Redesigning a minibinder for alkyl hydroperoxide reductase

Target, alkyl hydroperoxide reductase: MANLKIGDRVIPFTLPGVDDKNHSLSDYVDAQALAVIFSCNHCPYVRAWEDRMVQIQADYADRGVQFLVINSNDVNRYPDDSFPKMKVRAEEKNFNFPYLFDESQEIPRLYGAERTPEVFLFDSSGVLQYHGAIDDHYDNPSEVKVLYLRDALDAVLAGETPLVQETTPVGCTIKWK

Starting binder: DEEIYDFLNEEELSLFNELEDYMEMLEEELKNNGDDPNGPSEVSREAIIKRIEEIFERLMKKIIERLFSQ

Computed backbone of the complex, before any changes:
């Protein structure tokens, strides 16, 4: 299984979202930047970063940034990640991005994703410009020193290459079937 | 593995899965060394351990209540 590398093209998908609509990557071809983020409901790393995911989407939406957040976990072993519970979580946390369910687990295999949360940021041409964590400190926002995703977004929106294009994702392992 | 999955009801399985995740978090924190006086690792480890203890107590309480009520 080949991992996406900086410079690779986004891999298309169509997945059901908590809004009961299918979301295709082609629905977002006009985005100035597209962040595909692997996530889930139950992971404490995800829970620690969720408010920041919502805030970053809000801060960048008017400049054409779109998050697409994907849960690929095995819902039989992890029923808290089930599609009905994804809907509850999205409502409780006021998610302002599509929250999509990948039952087949095909998408993280194609992307080479291993963790939640794990970020893949693409520019307006669909080229991977940043891969890694949201920032450098999951458990306390006040102790963040480097805003990895925000810095990468700012560079991409300016038509520049991010200074830091890769970091190591910190998170739970994706729960494979 | 499959035996614990079959033994626990959904609420208990949720707590067990949460417990497993925090144990994984602790394992990762222990790999990063506890000797850095300026790092957050000591405080983070204590918080993780406390959370593990809380989840374990809740899980055991739920299991005991279910078995006792049988």
């Amino acid at each position: 299984m080949a991992n996406l590398k900086i410079g690779d093209r986004v891999i298309p998908f169509t997945l059901p979202g908590v809004d009961d609509k299918n979301h295709s990557l082609s629905d977002y071809v006009d985005a100035q930047a597209l962040a595909v983020i692997f996530s889930c409901n139950h992971c404490p790393y995800v829970r620690a970063w969720e408010d920041r995911m919502v805030q970053i989407q809000a801060d960048y939406a008017d400049r054409g940034v779109q998050f697409l957040v994907i849960n690929s976990n095995d819902v039989n072993r992890y029923p808290d990640d089930s599609f009905p519970k994804m809907k509850v979580r999205a409502e409780e946390k006021n998610f302002n991005f599509p929250y999509l369910f990948d039952e087949s687990q095909e998408i993280p295999r194609l992307y080479g994703a291993e963790r939640t949360p794990e970020v893949f940021l693409f520019d307006s041409s669909g080229v991977l410009q940043y891969h890694g964590a949201i920032d450098d400190h999951y458990d306390n926002p006040s102790e963040v020193k480097v805003l990895y995703l925000r810095d990468a977004l700012d560079a991409v929106l300016a038509g520049e290459t991010p200074l830091v294009q890769e970091t190591t994702p910190v998170g739970c392992t994706i729960k494979w079937k | 593995d499959e035996e614990i999955y079959d033994f626990l009801n959904e609420e208990e399985l949720s707590l067990f899965n949460e417990l497993e995740d925090y144990m994984e978090m602790l394992e990762e924190e222990l790999k990063n060394n506890g000797d850095d006086p300026n790092g957050p690792s000591e405080v983070s480890r204590e918080a993780i351990i406390k959370r593990i203890e809380e989840i374990f107590e809740r899980l055991m309480k739920k299991i005991i209540e279910r078995l006792f009520s049988q």

All structures and binding effects described here are computed predictions, not measurements.

Round 1. Binder Glu10 touches target Pro79 and Lys85, Glu20 grazes target Tyr78, and Met25 rests against target Pro44, Tyr45 and Tyr138. What does Glu10Phe/Glu20Ser/Met25Ala do?

Prediction: A large loss, so the starting binder remains the parent sequence, the best design so far. No reliable pose emerges; stripping away the methionine's nonpolar contacts is one possible cause.

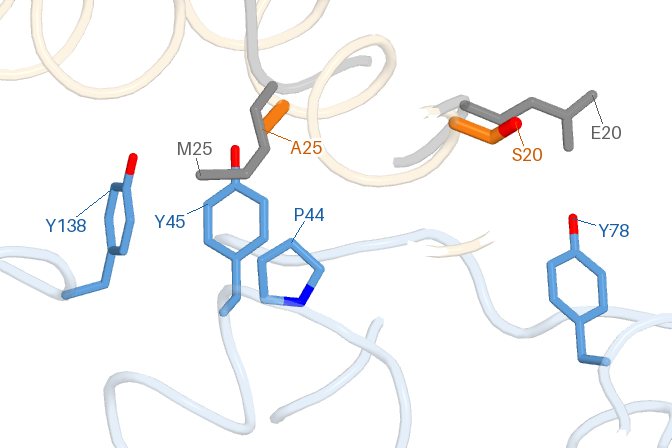
Met25Ala and Glu20Ser (old side chains gray, new orange) with target Pro44, Tyr45, Tyr78 and Tyr138 (blue). In every panel, a dashed line is a polar contact in that particular model; a bond that most other predictions lack is treated as absent in the text.

Round 2. Binder Glu18 forms a salt bridge with target Arg47, Glu24 pairs with target Arg115 and Lys175, and Glu29 brushes target Tyr138. How does Glu18Ala/Glu24Asp/Glu29Phe fare?

Prediction: It is expected to impair binding. The binder's placement is uncertain, but removing or shortening acidic side chains may weaken the salt bridges.

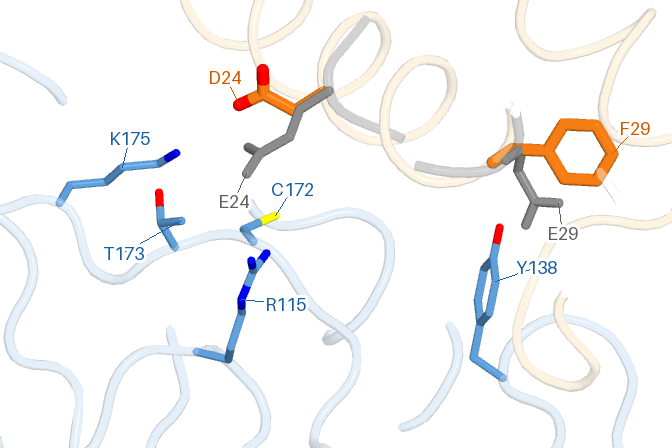
Glu24Asp and Glu29Phe with target Arg115, Tyr138 and Lys175.

Round 3. Asn17, in the binder's second helix, hydrogen-bonds to the backbone of target Arg77 and lies against target Tyr78. What follows from Asn17Gly?

Prediction: A gain, and the replacement joins the parent sequence. Gly17 only skims target His42 and Tyr78. Binder Glu2 gains a salt bridge to target Arg77, while Glu24 loses its bridge to target Arg115. Removing the side chain may let the helix settle differently.

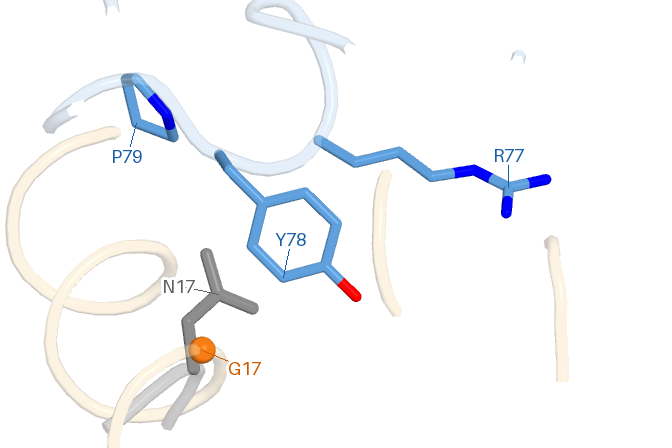
Asn17Gly with target Arg77, Tyr78 and Pro79.

Round 4. Binder Met25 spans target Pro44, Tyr45 and Tyr138. What happens with Met25Leu?

Prediction: Binding is expected to suffer greatly. The pose shifts, and Leu25 keeps only target Tyr45. Though similarly hydrophobic, branched leucine probably lacks methionine's flexible reach.

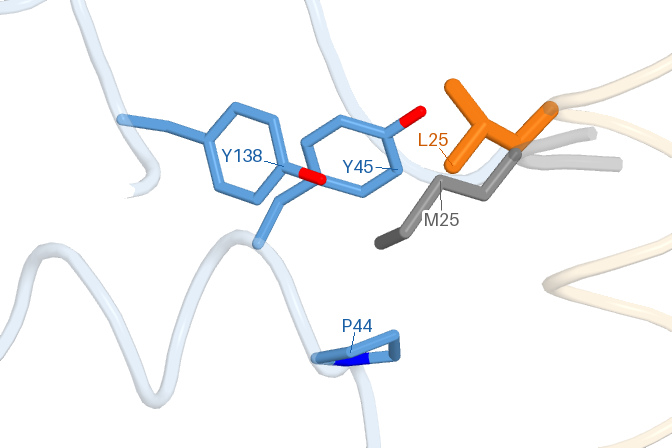
Met25Leu with target Pro44, Tyr45 and Tyr138.

Round 5. Binder Glu10 leans on target Pro79 and pairs with target Lys85. How does Glu10Tyr compare?

Prediction: A loss. Tyr10 keeps the proline contact but gives up the salt bridge, which may outweigh new contacts from the binder's loop to target Tyr138 and Tyr148.

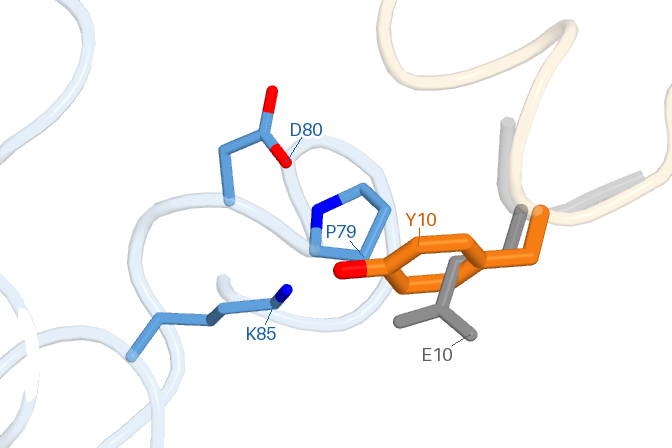
Glu10Tyr with target Pro79, Asp80 and Lys85.

Round 6. Binder Asp21 hydrogen-bonds to target His42, touches target Pro44 and Cys172, and pairs with target Lys175. Arg51 and Arg58, in the binder's third helix, make no lasting contact. What does Asp21Gly/Arg51Lys/Arg58Lys bring?

Prediction: A gain, and all three enter the parent sequence. Gly21 just grazes target Pro44 and Cys172. Binder Glu24 now lies against that cysteine and Glu18 regains target Arg47, although Glu10 loses target Lys85. Glycine may allow a closer fit without burying a charge, but its contribution is not isolated.

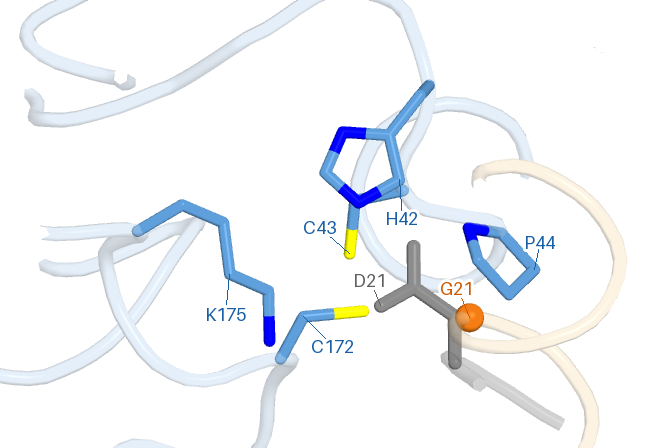
Asp21Gly with target His42, Pro44, Cys172 and Lys175.

Round 7. Binder Leu13 touches target Pro79, Glu24 engages target Cys172, Thr173 and Lys175, and Glu29 hydrogen-bonds to target Tyr138. What comes of Leu13Met/Glu24Met/Glu29Asn?

Prediction: A large loss, with no trustworthy pose. Methionine cannot reproduce the salt bridge and hydrogen bonds of binder Glu24, making that replacement a plausible suspect.

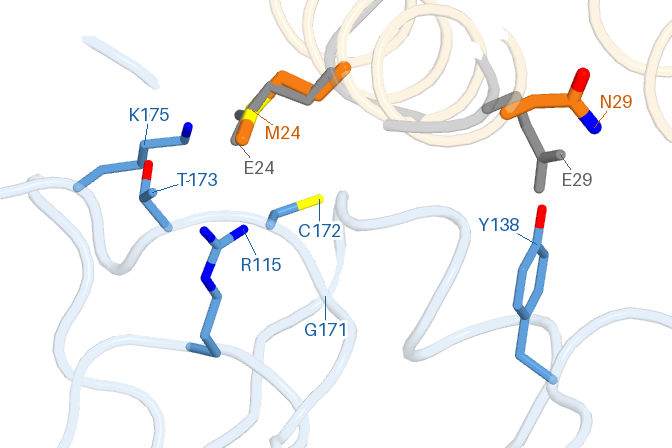
Glu24Met and Glu29Asn with target Tyr138, Cys172, Thr173 and Lys175.

Round 8. Binder Ser14 hydrogen-bonds to target Asp80; in the binder's loop, Gly39 skims target His137 and Pro40 meets target Tyr138. What does Ser14Arg/Gly39Ser/Pro40Ser do?

Prediction: The set is expected to be harmful. Arg14 touches target Asp80 without forming a salt bridge, and the serines make little contact. Losing proline's packing and stiffness may contribute.

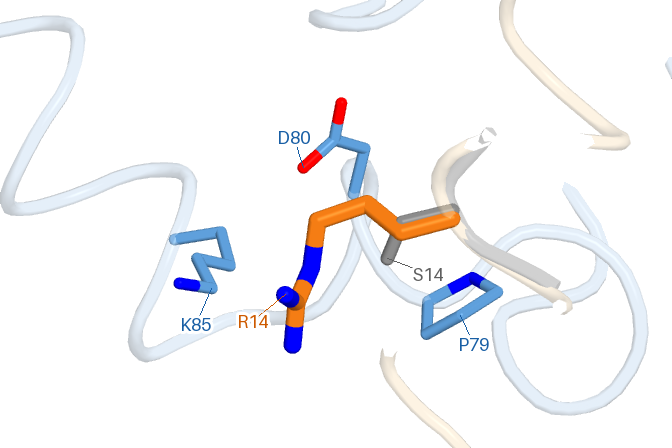
Ser14Arg with target Pro79, Asp80 and Lys85.

Round 9. Glu2, in the binder's first helix, pairs with target Arg77, while its loop residues Asn38 and Ser41 touch target Asp136 and, faintly, Asp139. How does Glu2Asp/Asn38Ser/Ser41Ile fare?

Prediction: Little change, and the parent sequence stays. Asp2 preserves the salt bridge, while both loop residues disengage. New contacts from binder Val43 to target Tyr138 and Asp139 may offset this and a lost hydrogen bond from binder Ser44.

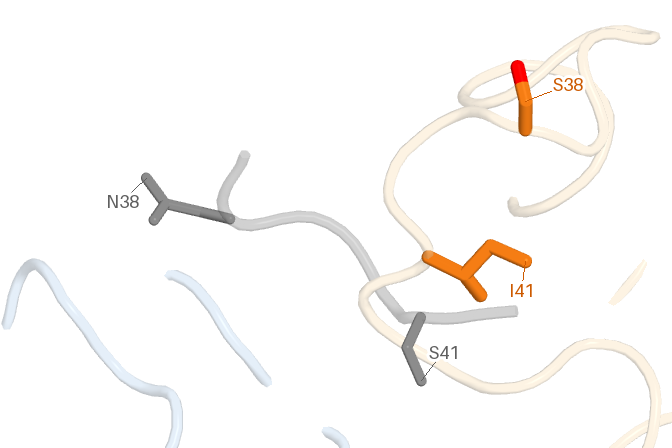
Asn38Ser and Ser41Ile, with the old binder overlaid on the new pose.

Round 10. Ile48, in the binder's third helix, only just reaches target Tyr138. What is the effect of Ile48Trp?

Prediction: A loss. Tryptophan does settle against the tyrosine, but binder Glu2 loses its salt bridge to target Arg77. The added bulk may nudge the whole binder.

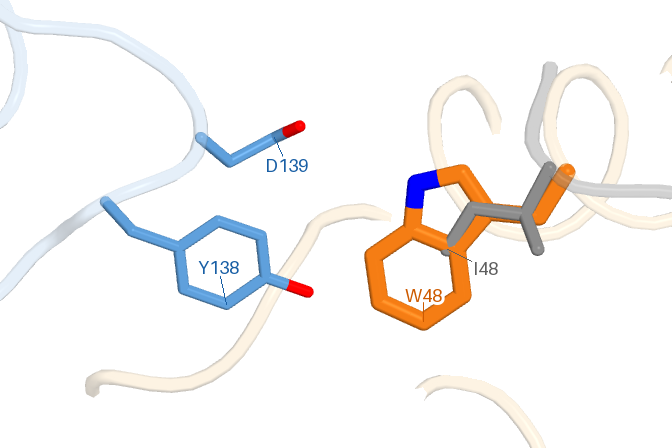
Ile48Trp with target Tyr138 and Asp139.

Round 11. Binder Gly34, in the loop, and Glu42 and Glu57, in the third helix, have no stable target partners. What about Gly34Ala/Glu42Ser/Glu57Ala?

Prediction: The replacements are expected to be harmless, but are not kept. The new residues also stay off the target, which probably explains why.

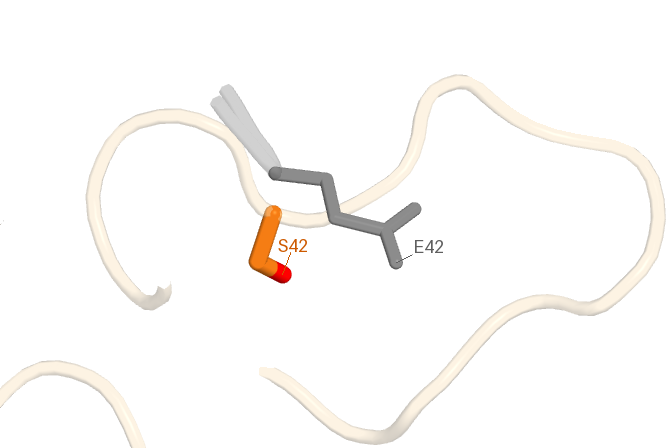
Glu42Ser, with no target residue near enough to show.

Round 12. Binder Glu18 pairs with target Arg47. What happens when Glu18Arg reverses its charge?

Prediction: Essentially no change, so the parent sequence keeps Glu18. Arg18 forms a salt bridge with target Asp80 instead, apparently an even trade.

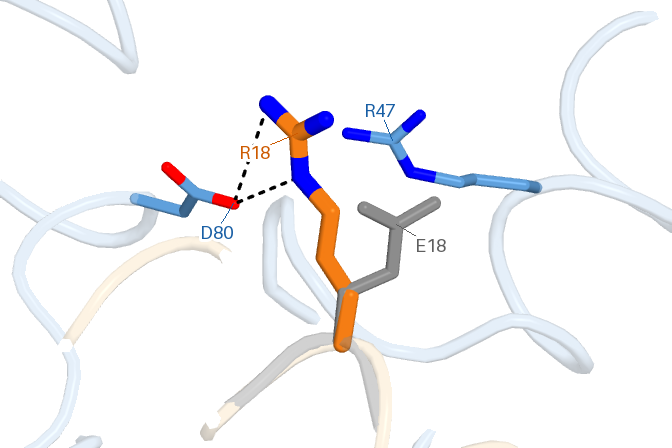
Glu18Arg with target Arg47 and Asp80.

Round 13. Binder Leu13 sits against target Pro79. How does Leu13Thr compare?

Prediction: Threonine is expected to impair binding. It still touches the proline, but binder Glu20 loses its packing against target Tyr78. A smaller, more polar side chain may support this patch less well.

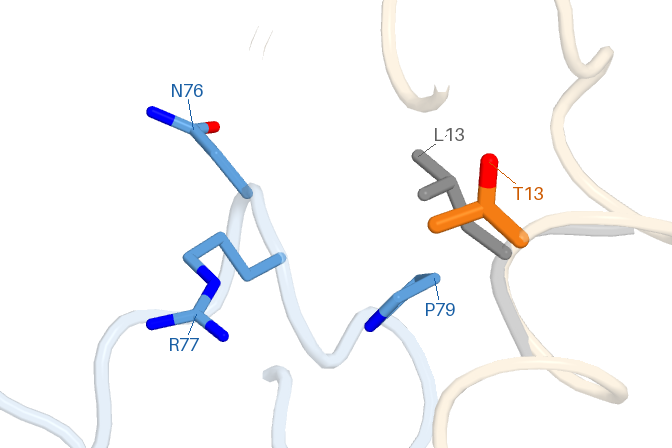
Leu13Thr with target Asn76, Arg77 and Pro79.

Round 14. Binder Leu15 has no regular target partner, Gly21 grazes target Pro44 and Cys172, and Asn38 touches target Asp136. What does Leu15Ile/Gly21Ser/Asn38Ser bring?

Prediction: A loss. Ser38 loosens its contact, yet Ser21 hydrogen-bonds to target His42 and meets target Pro44, and binder Glu24 and Glu28 add contacts too. The contacts do not explain the result, though it fits a preference for glycine at binder position 21.

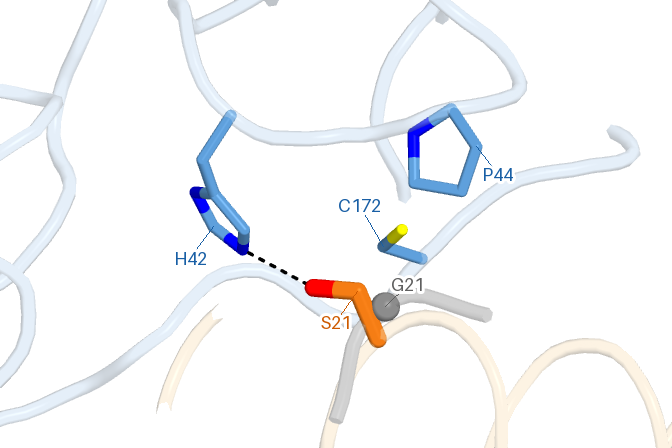
Gly21Ser with target His42, Pro44 and Cys172.

Round 15. Binder Ser14 and Glu29 hydrogen-bond to target Asp80 and Tyr138, respectively, and Glu28 brushes target Tyr45. What follows from Ser14Ile/Glu28His/Glu29His?

Prediction: The set is expected to improve binding and joins the parent sequence. Ile14 lies against target Pro79 and Asp80, His28 reaches target Val170, and His29 disengages. Added packing may outweigh the lost hydrogen bonds, though no single replacement can be credited.

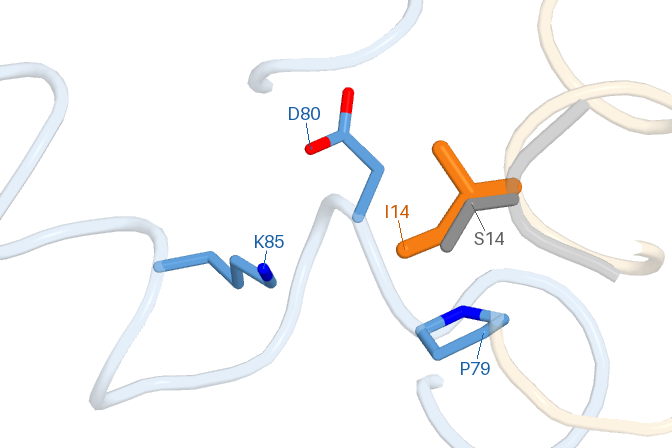
Ser14Ile with target Pro79, Asp80 and Lys85.

Round 16. Binder Glu10 touches target Pro79, Glu18 pairs with target Arg47, and binder Ser69 makes no lasting contact. How does Glu10Lys/Glu18Arg/Ser69Ala fare?

Prediction: A large loss. Lys10 keeps the proline contact, Arg18 pairs with target Asp80 but sits near positive target Arg47, and binder Glu2 loses target Arg77. Since Glu18Arg alone is predicted to be harmless in an earlier parent sequence, accumulated positive charge may be the trouble.

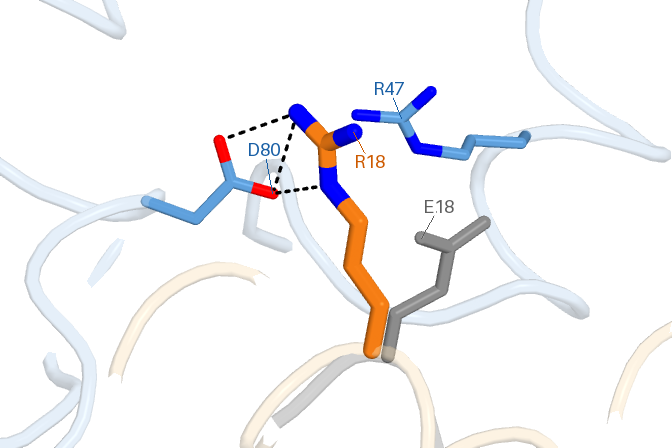
Glu18Arg with target Arg47 and Asp80.

Round 17. Binder Met25 spans target Pro44, Tyr45 and Tyr138, Pro40 also meets target Tyr138, and Ser44 hydrogen-bonds to target Asp139. What does Met25Phe/Pro40Gln/Ser44Lys do?

Prediction: It is expected to be very harmful. Phe25 keeps the same partners, Gln40 loses contact, and Lys44 pairs with target Glu143. A poorly fitting ring, a looser loop or the lost hydrogen bond could each contribute.

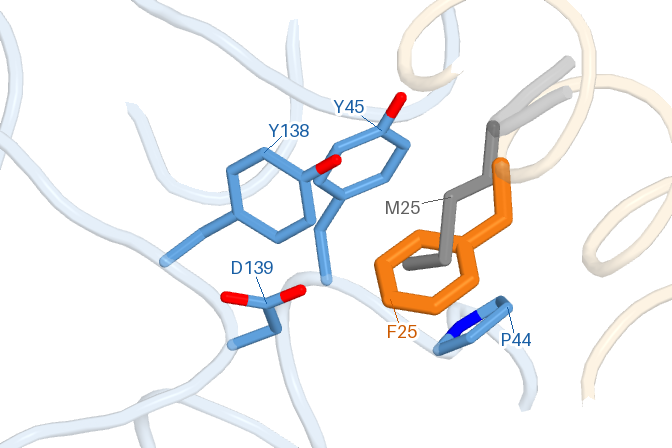
Met25Phe with target Pro44, Tyr45 and Tyr138.

The best design carries Ser14Ile/Asn17Gly/Asp21Gly/Glu28His/Glu29His/Arg51Lys/Arg58Lys, with a confidently modelled interface and a large predicted gain over the start.

Final binder: DEEIYDFLNEEELILFGELEGYMEMLEHHLKNNGDDPNGPSEVSREAIIKKIEEIFEKLMKKIIERLFSQ

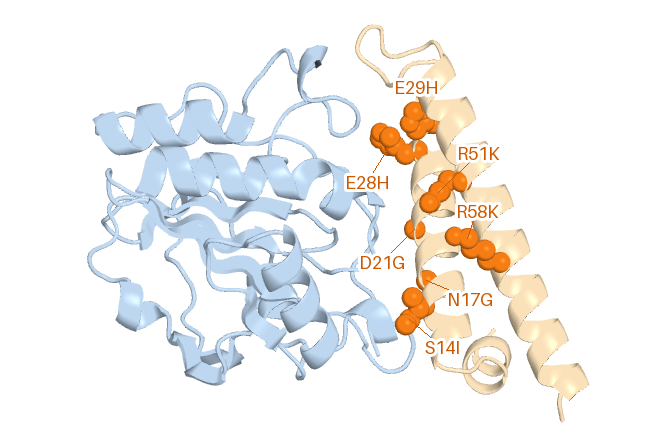
The final complex, target pale blue and binder pale orange, with changed side chains as orange spheres.

The predictions favor an interface carried by the binder's second helix. They favor flexible Met25 against target Pro44, Tyr45 and Tyr138, acidic Glu24 beside target Cys172, Thr173 and Lys175, and nonpolar Leu13 and Ile14 over target Pro79. Glycine suits binder position 17 and apparently 21, although the evidence for positions 14, 21 and 24 comes only from combined replacements. Around this core, binder Glu2 and Glu18 pair with target Arg77 and Arg47, while binder His28 and Pro40 cover target Val170 and Tyr138.

On the binder, the predictions disfavor leucine at 25, threonine at 13, tyrosine at 10 and tryptophan at 48, along with sets that replace Glu24, Met25 or Pro40 or make both 10 and 18 positive.